# Fitting a helical minibinder to a rhodanese domain

A leucine on one of the target's helices lay where the starting binder's first and second helices came together, with polar side chains nearby. The target was a rhodanese domain-containing protein from Dikarya, and the binder was 63 residues long.

Target sequence: MASEPPPQQPSEPPPWWAALPEPQSSSPHVEASQVLQLLQADESARRTQQFLLVDVRRTDWEGGTISTSLNLPAQSFYHTRPVLYRLAHQAGIKQIIFYCGSSNGRGPRCAGWMQDYLNEVGEKNITVLVLKGGIKGWQRTYGGKLMDNYDEKAWAEVSK

Starting binder: QYFKITKAIYKFLEEGKAHKLLNNPKILRLFRKLIKKVNEGKISIEEMKKIVKKEYEKIKKEQ

Predicted structure:
């Protein structure tokens, strides 16, 4: 109750984010089909893109990532928000789309943290989104389509 | 290890004029392939930097 301390012999360590602020923002989800459209439009039009995919999985990008993703582990992301903002702004990025395995934990948390930072600095022209279903949803729907370093063996092991 | 990889990514992006790299799908895909090799210990961060810089200069000359 008070302070919710672990038992004298805790069965679990605290979550990796326990000492960090709770995100105050929530970010809308984007469907995998919408991300597919973004990737296909950029490939055919200009060779540049105004969105940035951020895969916040730790080192479990095994099996591959959605094409053009930047890997920034969630565990080391919070304090790097100002750097990501500066770089994305300079690059003309208008959408930052976070994802993890299922986009139920790490992805939304990092997106909320990023949105909180954008609010703090008054940035209103960058949209922060979460890929609904994460990389698992992408793979289930599209297989290895538009994935970098795709490894079918890794996905066969997950299905066991 | 992920703090180390995160630091290397940001340092590279800042040194490589990130405003030119983050909007370039070809460079992003190359960077991803190389950072995976760095994480696996197959190449060094400095080797990665050299490879990406060379590719960026090649692309710049084609414009």
């Amino acid at each position: 109750m008070a302070s919710e301390p672990p038992p004298q012999q805790p069965s679990e360590p605290p979550p990796w984010w326990a000492a960090l602020p709770e995100p105050q923002s929530s970010s809308p989800h984007v469907e995998a089909s919408q991300v597919l459209q973004l990737l296909q439009a950029d490939e055919s039009a200009r060779r540049t893109q105004q969105f940035l995919l951020v895969d916040v999985r730790r080192t479990d990008w095994e099996g591959g990532t959605i094409s053009t993703s930047l890997n920034l582990p969630a565990q080391s992301f919070y304090h790097t928000r100002p750097v990501l903002y500066r770089l994305a702004h300079q690059a003309g990025i208008k959408q930052i789309i976070f994802y993890c395995g299922s986009s139920n934990g790490r992805g939304p948390r990092c997106a909320g943290w990023m949105q909180d930072y954008l609010n703090e600095v008054g940035e209103k022209n960058i949209t922060v989104l979460v890929l609904k279903g994460g990389i698992k949803g992408w793979q289930r729907t599209y297989g290895g389509k538009l994935m970098d370093n795709y490894d079918e063996k890794a996905w066969a092991e997950v299905s066991k | 290890q992920y703090f180390k990889i995160t630091k290397a990514i940001y340092k590279f992006l800042e040194e490589g004029k990130a405003h030119k790299l983050l909007n370039n799908p070809k460079i992003l895909r190359l960077f991803r392939k190389l950072i995976k090799k760095v994480n696996e210990g197959k190449i060094s961060i400095e080797e990665m930097k050299k490879i990406v810089k060379k590719e960026y200069e090649k692309i710049k000359k084609e414009q």

All structures and binding changes here came from a prediction model, and none was measured in a laboratory. Each step mutated the binder and was compared with the reference, the best design up to that point.

## The helices along the target surface

Step 1 changed Phe3 to Glu and Asn23 to His, and predicted binding was greatly reduced. Phe3, in helix 1, had rested on the target's Ser76. Asn23, in helix 2, had touched target Thr48 and hydrogen-bonded to the backbones of Gln49 and Ala91. The variant could not be placed reliably, so either the new charge or the bulkier ring may have been responsible.

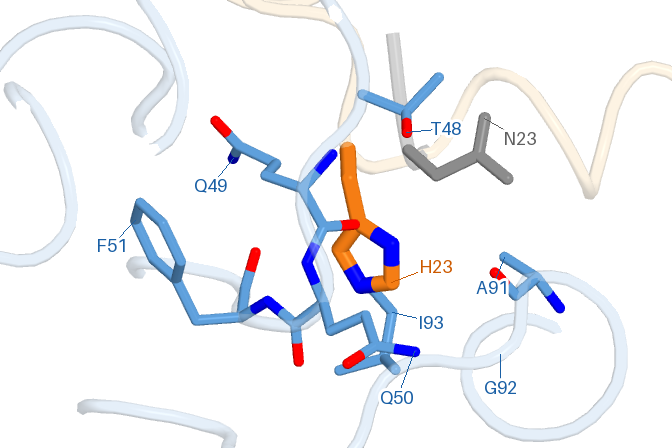
Asn23 to His overlaid on the earlier pose, with the old side chain gray, the new one orange, and target residues including Thr48, Gln49 and Ala91 blue. The close-ups each come from a single predicted structure, whose polar contacts are dashed; some don't hold up in repeat predictions, and the text doesn't count them.

In step 2, Leu13 to Tyr, Leu28 to Lys and Asn39 to His made the modelled interface deteriorate sharply. Leu13 in helix 1 had met the target's Leu87, while Leu28 and Asn39 in helix 3 had met its Thr68 and Trp61. No dependable pose emerged. Replacing both leucines with larger, more polar residues plausibly disrupted packing.

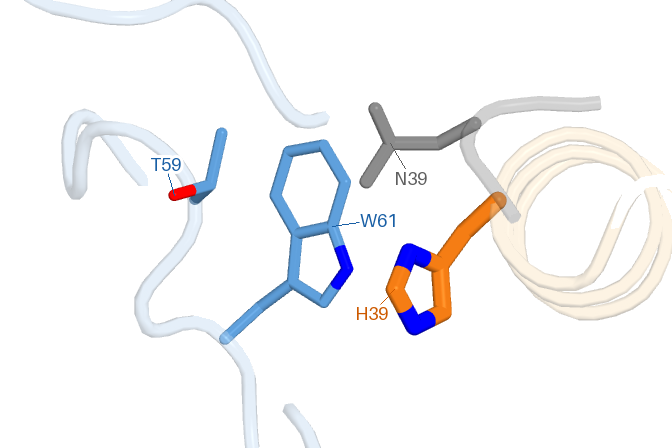
Asn39 to His overlaid on the earlier pose, beside target Thr59 and Trp61.

Step 3 combined Leu22 to Phe, Phe31 to Ala and Arg32 to Met, and predicted affinity decreased. Leu22 had lain against the target's Leu52 and Leu87, Phe31 against its Leu70, and Arg32 had hydrogen-bonded to its Thr65 and Asn71. With the pose uncertain, crowding, lost hydrophobic cover and lost hydrogen bonds were all possible causes.

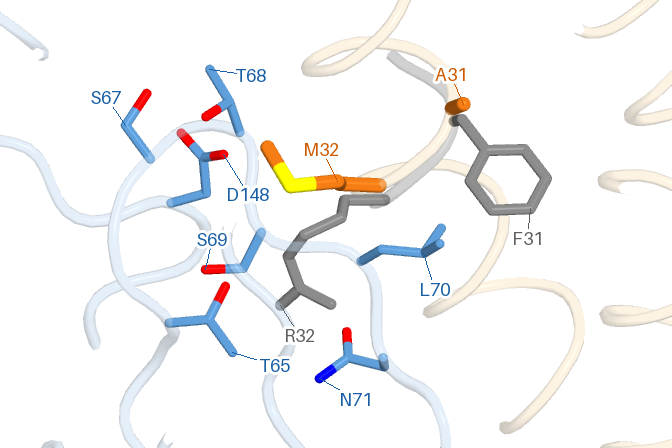
Arg32 to Met and Phe31 to Ala overlaid on the earlier pose, near target Thr65, Leu70 and Asn71.

## Around the target's Thr48 and Thr68 loops

Step 4, Leu28 to Ser alone, was computed to be unfavorable. The leucine had covered the target's Thr68, and the variant found no convincing position. Serine is small and polar, which suggests that this spot needed more hydrophobic bulk.

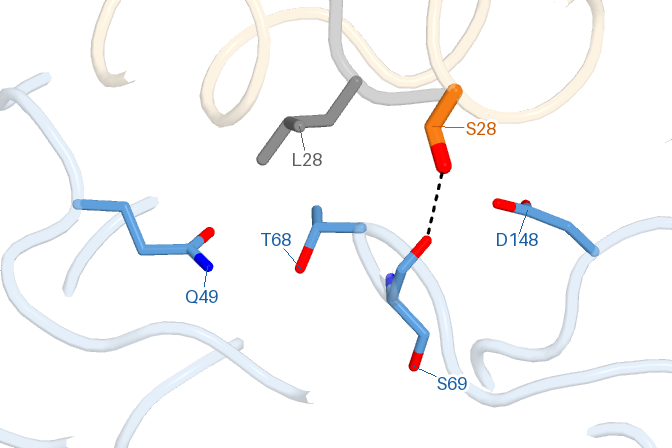
Leu28 to Ser, near target Thr68 and Ser69.

Step 5 changed Pro25 to Leu and reduced predicted binding. Early in helix 3, the proline had nestled against the target's Thr48, Gln49 and Thr68. The new pose was unreliable, but proline's compact ring and restricted backbone may have suited this corner better than a longer, flexible side chain.

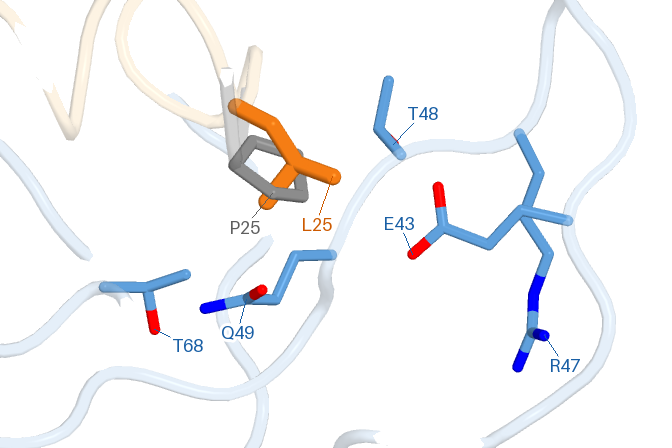
Pro25 to Leu, among target Thr48, Gln49 and Thr68.

With Asn23 to Asp in step 6, the modelled interface deteriorated. No trustworthy pose remained. Aspartate matches asparagine in size but is charged and lacks its hydrogen-bond donor, so it was probably a poorer partner for the target's backbone near Gln49 and Ala91.

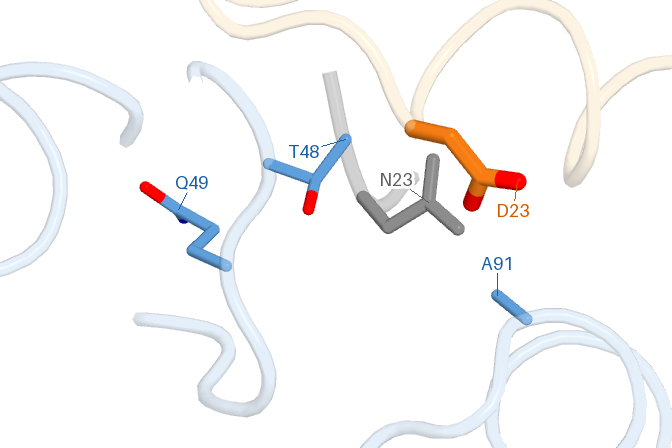
Asn23 to Asp overlaid on the earlier pose, beside target Thr48, Gln49 and Ala91.

Step 7 brought together Tyr2 to Phe, Tyr10 to Phe and Arg32 to Met, and predicted affinity decreased steeply. Tyr2 had leaned on the target's Arg58, Pro73 and Gln75. Tyr10 had sat among its Leu72, Val83 and Leu87 and hydrogen-bonded to Thr80. Each mutation removed a polar group, possibly costing bonds from Tyr10 and Arg32, but the variant's placement was too uncertain to tell.

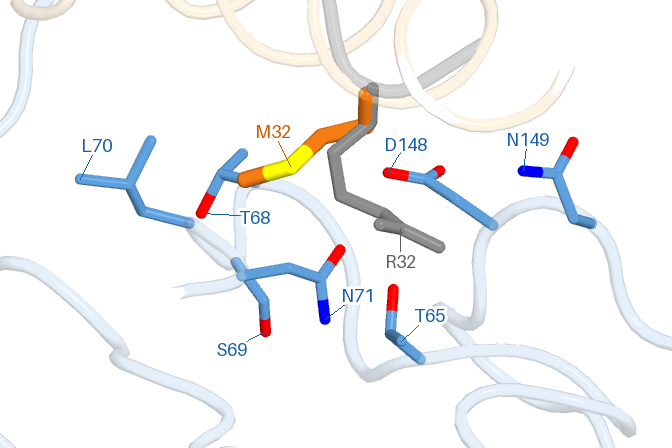
Arg32 to Met overlaid on the earlier pose, near target Thr65, Ser69 and Asn71.

In step 8, Leu28 to Lys, Arg29 to Asn and Arg32 to Asp were computed to be highly unfavorable. This stretch of helix 3 had faced the target's Thr65, Thr68, Asn71 and Asp148. No pose was convincing. Removing both arginines and adding an acid near the target's Asp148 may have caused repulsion, although the leucine was lost too.

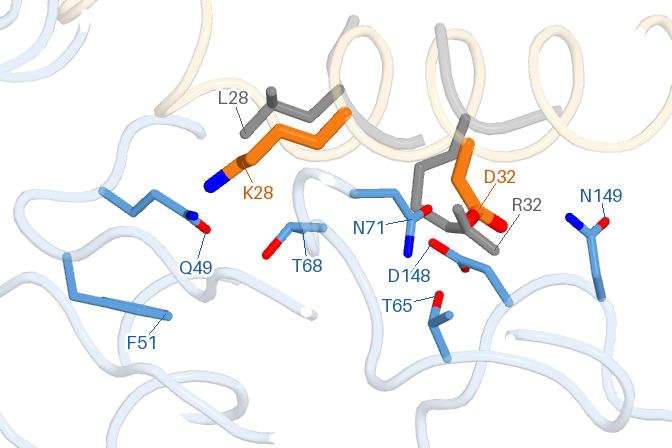
Arg32 to Asp and Leu28 to Lys overlaid on the earlier pose, near target Thr68, Asn71 and Asp148.

Step 9 paired Arg29 to Gly with Lys36 to Thr, and predicted binding was reduced. Arg29 had reached the target's Thr68 and Asp148, whereas Lys36 only grazed its Trp61 and Asn149. The pose became uncertain. Glycine offers no side chain and tends to weaken helices, making it a plausible but unproven cause.

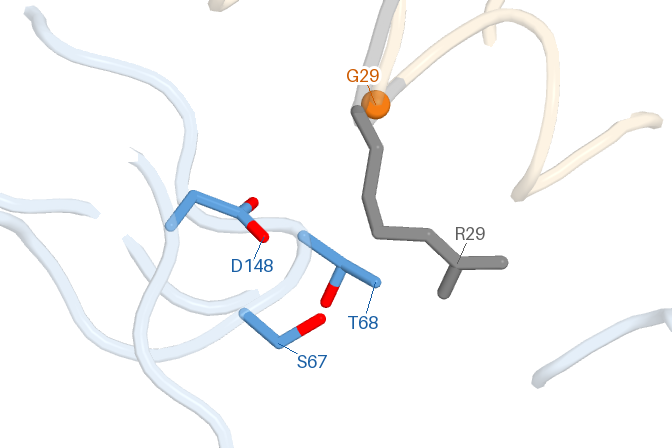
Arg29 to Gly overlaid on the earlier pose, near target Thr68 and Asp148.

## The face around the target's Val83 and Leu87

Step 10 changed Glu14 to Met and left predicted binding essentially unchanged. This helix 1 position traded a salt bridge with the target's Arg86 for packing on its Val83. Binder Tyr10 gained a hydrogen bond to the backbone of target Ser76, while binder Phe3 and Thr6 lost interactions with that serine. Gains and losses apparently balanced, and the mutation was not kept.

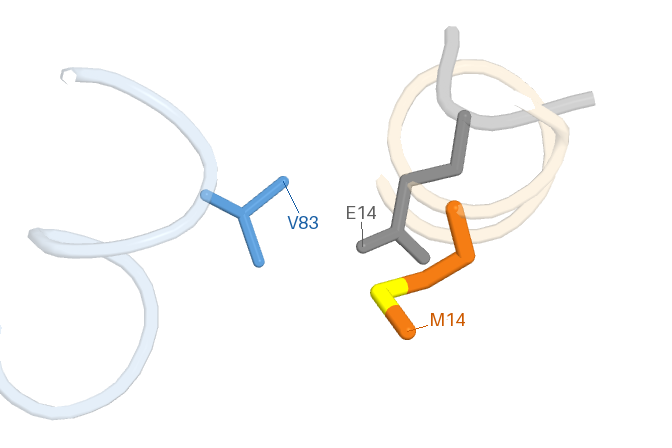
Glu14 to Met beside target Val83, with the old binder overlaid on the new pose.

Ile9 to Thr, in step 11, was computed to be roughly neutral. Both side chains touched the target's Leu72, probably because threonine keeps a branched shape and a methyl group. The starting design remained the reference.

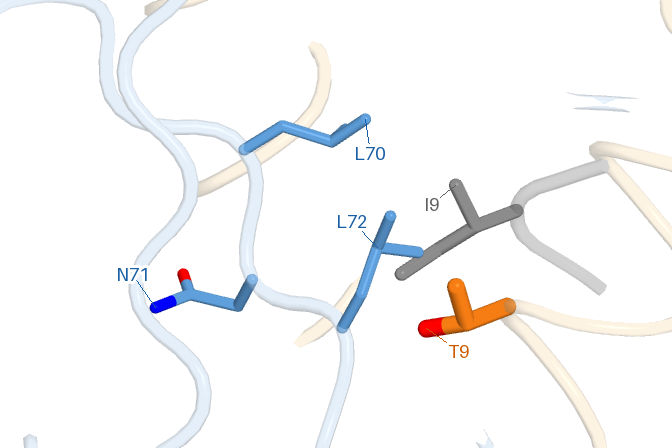
Ile9 to Thr, beside target Leu70, Asn71 and Leu72.

Step 12 changed Leu13 to Val, and the modelled interface improved. Valine kept the contact with the target's Leu87, added Arg86, and hydrogen-bonded through its backbone to Gln90. The binder shifted: its Thr6 moved from target Ser76 to Thr80 and Val83, its Phe3 left Ser76, and its Tyr10 left Leu72. The shorter side chain may have let helix 1 settle more snugly. This variant became the reference.

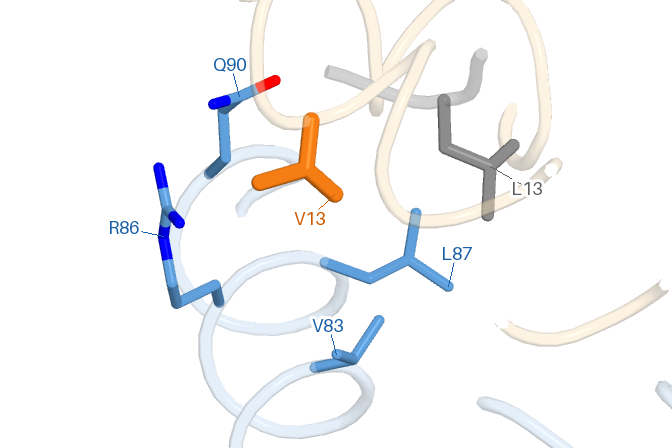
Leu13 to Val near target Val83, Arg86, Leu87 and Gln90, with the old binder overlaid on the new pose.

In step 13, Thr6 to Leu, Val13 to Leu and Lys17 to Tyr greatly decreased predicted affinity. Thr6 had hydrogen-bonded to the target's Thr80, and the backbones of Val13 and Lys17 to its Gln90. No reliable pose survived. The variant reversed the previous gain and removed the hydroxyl at position 6, though the share of each mutation remained unknown.

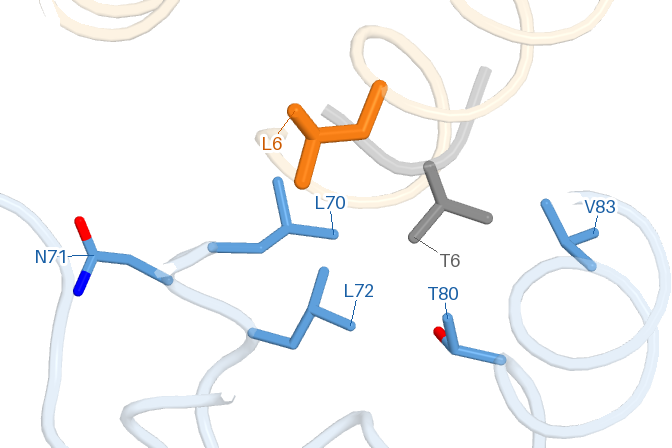
Thr6 to Leu overlaid on the earlier pose, near target Leu72, Thr80 and Val83.

## The central packing and its polar rim

Step 14 combined Leu28 to Ile with Lys53 to Asp, and predicted binding was improved. Isoleucine still lay on the target's Thr68, and position 53, in helix 4, made no lasting contact either way. Binder Leu21 and Leu22 gained packing on target Leu87 and Leu70 respectively, while binder Asn23 left Thr48. A subtle repacking may explain the gain, but neither mutation was tested alone. Both entered the reference.

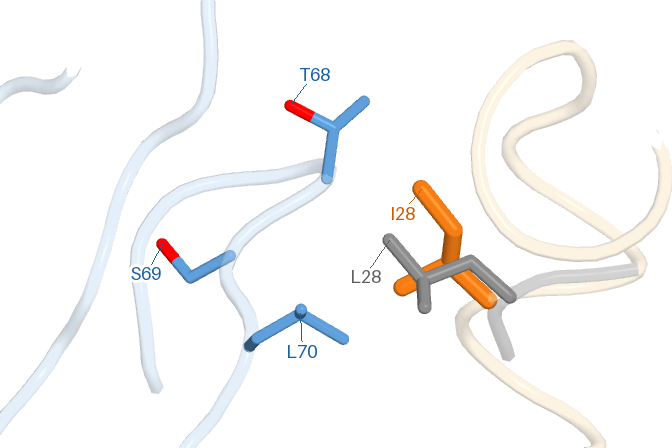
Leu28 to Ile, beside target Thr68, Ser69 and Leu70.

With Tyr2 to Asn, Gly16 to Gln and Asn23 to Tyr in step 15, the modelled interface deteriorated badly. Tyr2 had touched the target's Ser76, Gly16 had only brushed its Gln90, and Asn23 had no persistent partner in this reference. The variant could not be positioned with confidence, and those light contacts did not explain the loss. Gly16 sat in a loop, so replacing it may have strained the binder itself.

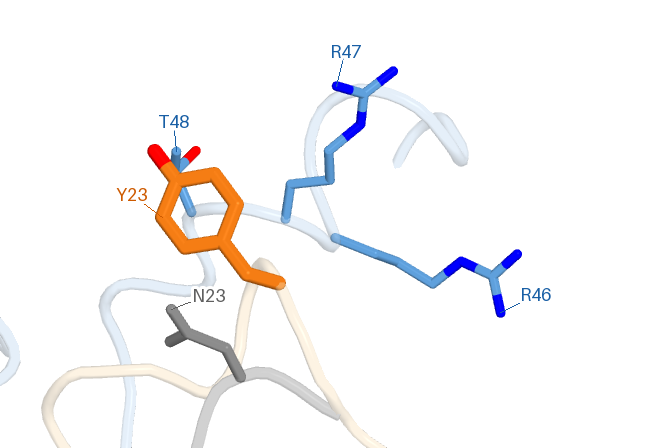
Asn23 to Tyr overlaid on the earlier pose, near target Arg46, Arg47 and Thr48.

## Helix 1 and the start of helix 2

Step 16 changed Thr6 to Tyr, with little change in predicted affinity. Tyrosine preserved the hydrogen bond to the target's Thr80 and the packing on Thr80 and Val83, and also reached Leu72. Binder Tyr10 exchanged its contact with target Val83 for a hydrogen bond to Arg86, while binder Leu21 and Leu22 lost their recently gained packing. The ring seemed to be accommodated at a cost elsewhere, and Thr6 stayed.

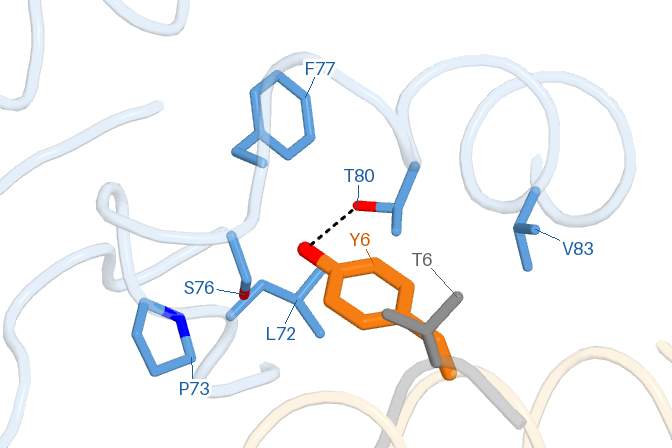
Thr6 to Tyr, among target Leu72, Phe77, Thr80 and Val83.

Step 17 introduced Tyr2 to Asp, His19 to Lys and Glu40 to Asp, and predicted affinity increased. Where Tyr2 had touched only the target's Ser76, Asp2 also met Pro73 and formed a salt bridge with Arg58. Lys19 rested on target Ala91, which histidine had merely skimmed, and position 40 stayed off the interface. Binder Leu21 and Leu22 lost packing on target Leu87 and Ala91 respectively. The new charge pair was an attractive explanation, though it was not isolated, and all three mutations were carried forward.

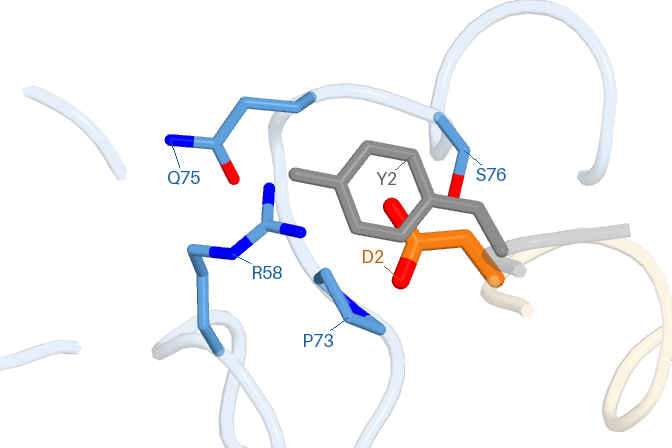
Tyr2 to Asp, near target Arg58, Pro73, Gln75 and Ser76.

Step 18, with Thr6 to Phe, Tyr10 to Phe and Lys19 to Phe, was computed to be unfavorable. Phe6 spread onto the target's Leu72, Ser76 and Phe77 but could not hydrogen-bond to Thr80. Phe10 stayed on target Val83, and Phe19 hardly reached Ala91. Binder Lys17 lost its backbone bond to target Gln90 and binder Ala18 left Ala91, although Asp2, Leu22 and Asn23 gained contacts. Since tyrosine had been tolerated at position 6, the missing hydroxyl may have mattered more than ring size.

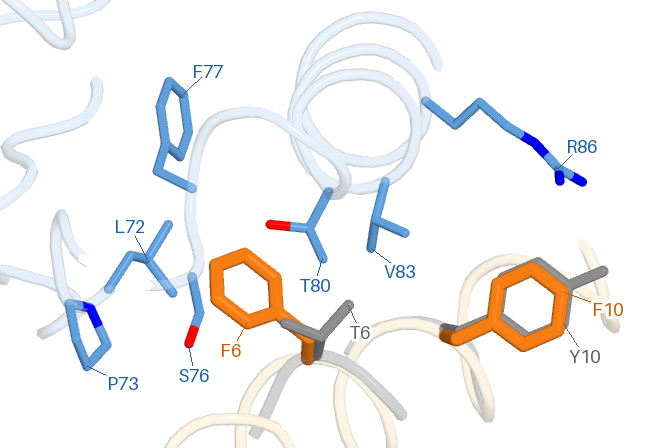
Thr6 to Phe and Tyr10 to Phe, near target Phe77, Thr80, Val83 and Arg86.

In step 19, Leu21 to Ile and Asn23 to Asp strongly reduced predicted binding. Both side chains at position 21 only grazed the target's Leu87. Asn23 had hydrogen-bonded to the backbone of target Gln49, whereas Asp23 bonded to Thr48 instead. This echoed step 6 and suggested a preference for the neutral amide, although isoleucine may also have disturbed helix 2.

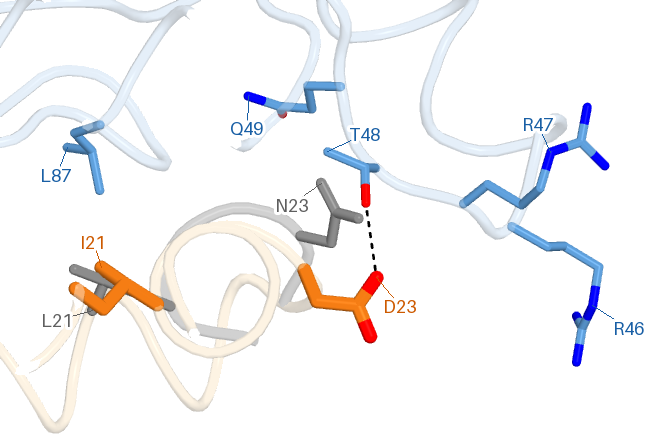
Asn23 to Asp and Leu21 to Ile, near target Thr48, Gln49 and Leu87.

## The interface as a whole

The best design was the one from step 17, carrying Tyr2 to Asp, Leu13 to Val, His19 to Lys, Leu28 to Ile, Glu40 to Asp and Lys53 to Asp. Its predicted binding was greatly improved over the start, and its interface was modelled with confidence.

Final binder: QDFKITKAIYKFVEEGKAKKLLNNPKIIRLFRKLIKKVNDGKISIEEMKKIVDKEYEKIKKEQ

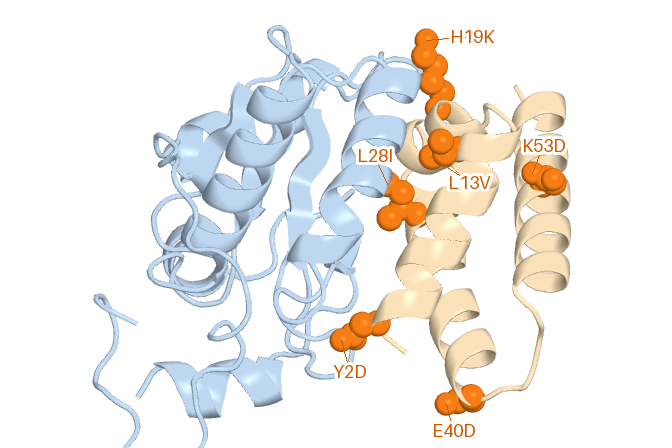
The final complex, with the target pale blue, the binder pale orange and side chains that differ from the start as orange spheres.

The predictions favored a closely fitted hydrophobic center. Binder Ile9, Val13, Ala18 and Leu22 gathered around the target's Leu87, with Leu22 also reaching its Leu52, Leu70 and Ile93. Position 13 did better with valine than leucine. Against the target's Thr68, the model preferred proline at binder position 25 and an aliphatic side chain at 28.

Around that center, the favored design matched polar groups to their partners. It placed an acid at position 2 by the target's Arg58, a hydroxyl at 6 by its Thr80, and asparagine at 23 by its Gln49 backbone. Arginines at 29 and 32 paired with the target's Asp148, and the binder's backbone at 13, 17 and 18 bonded to its Gln90.

The clearest things to avoid, by these predictions, were aspartate at 23, leucine at 25 and serine at 28. Evidence from combined mutations also argued, less firmly, against removing the helix 3 arginines or trading hydrogen-bonding side chains for purely hydrophobic ones.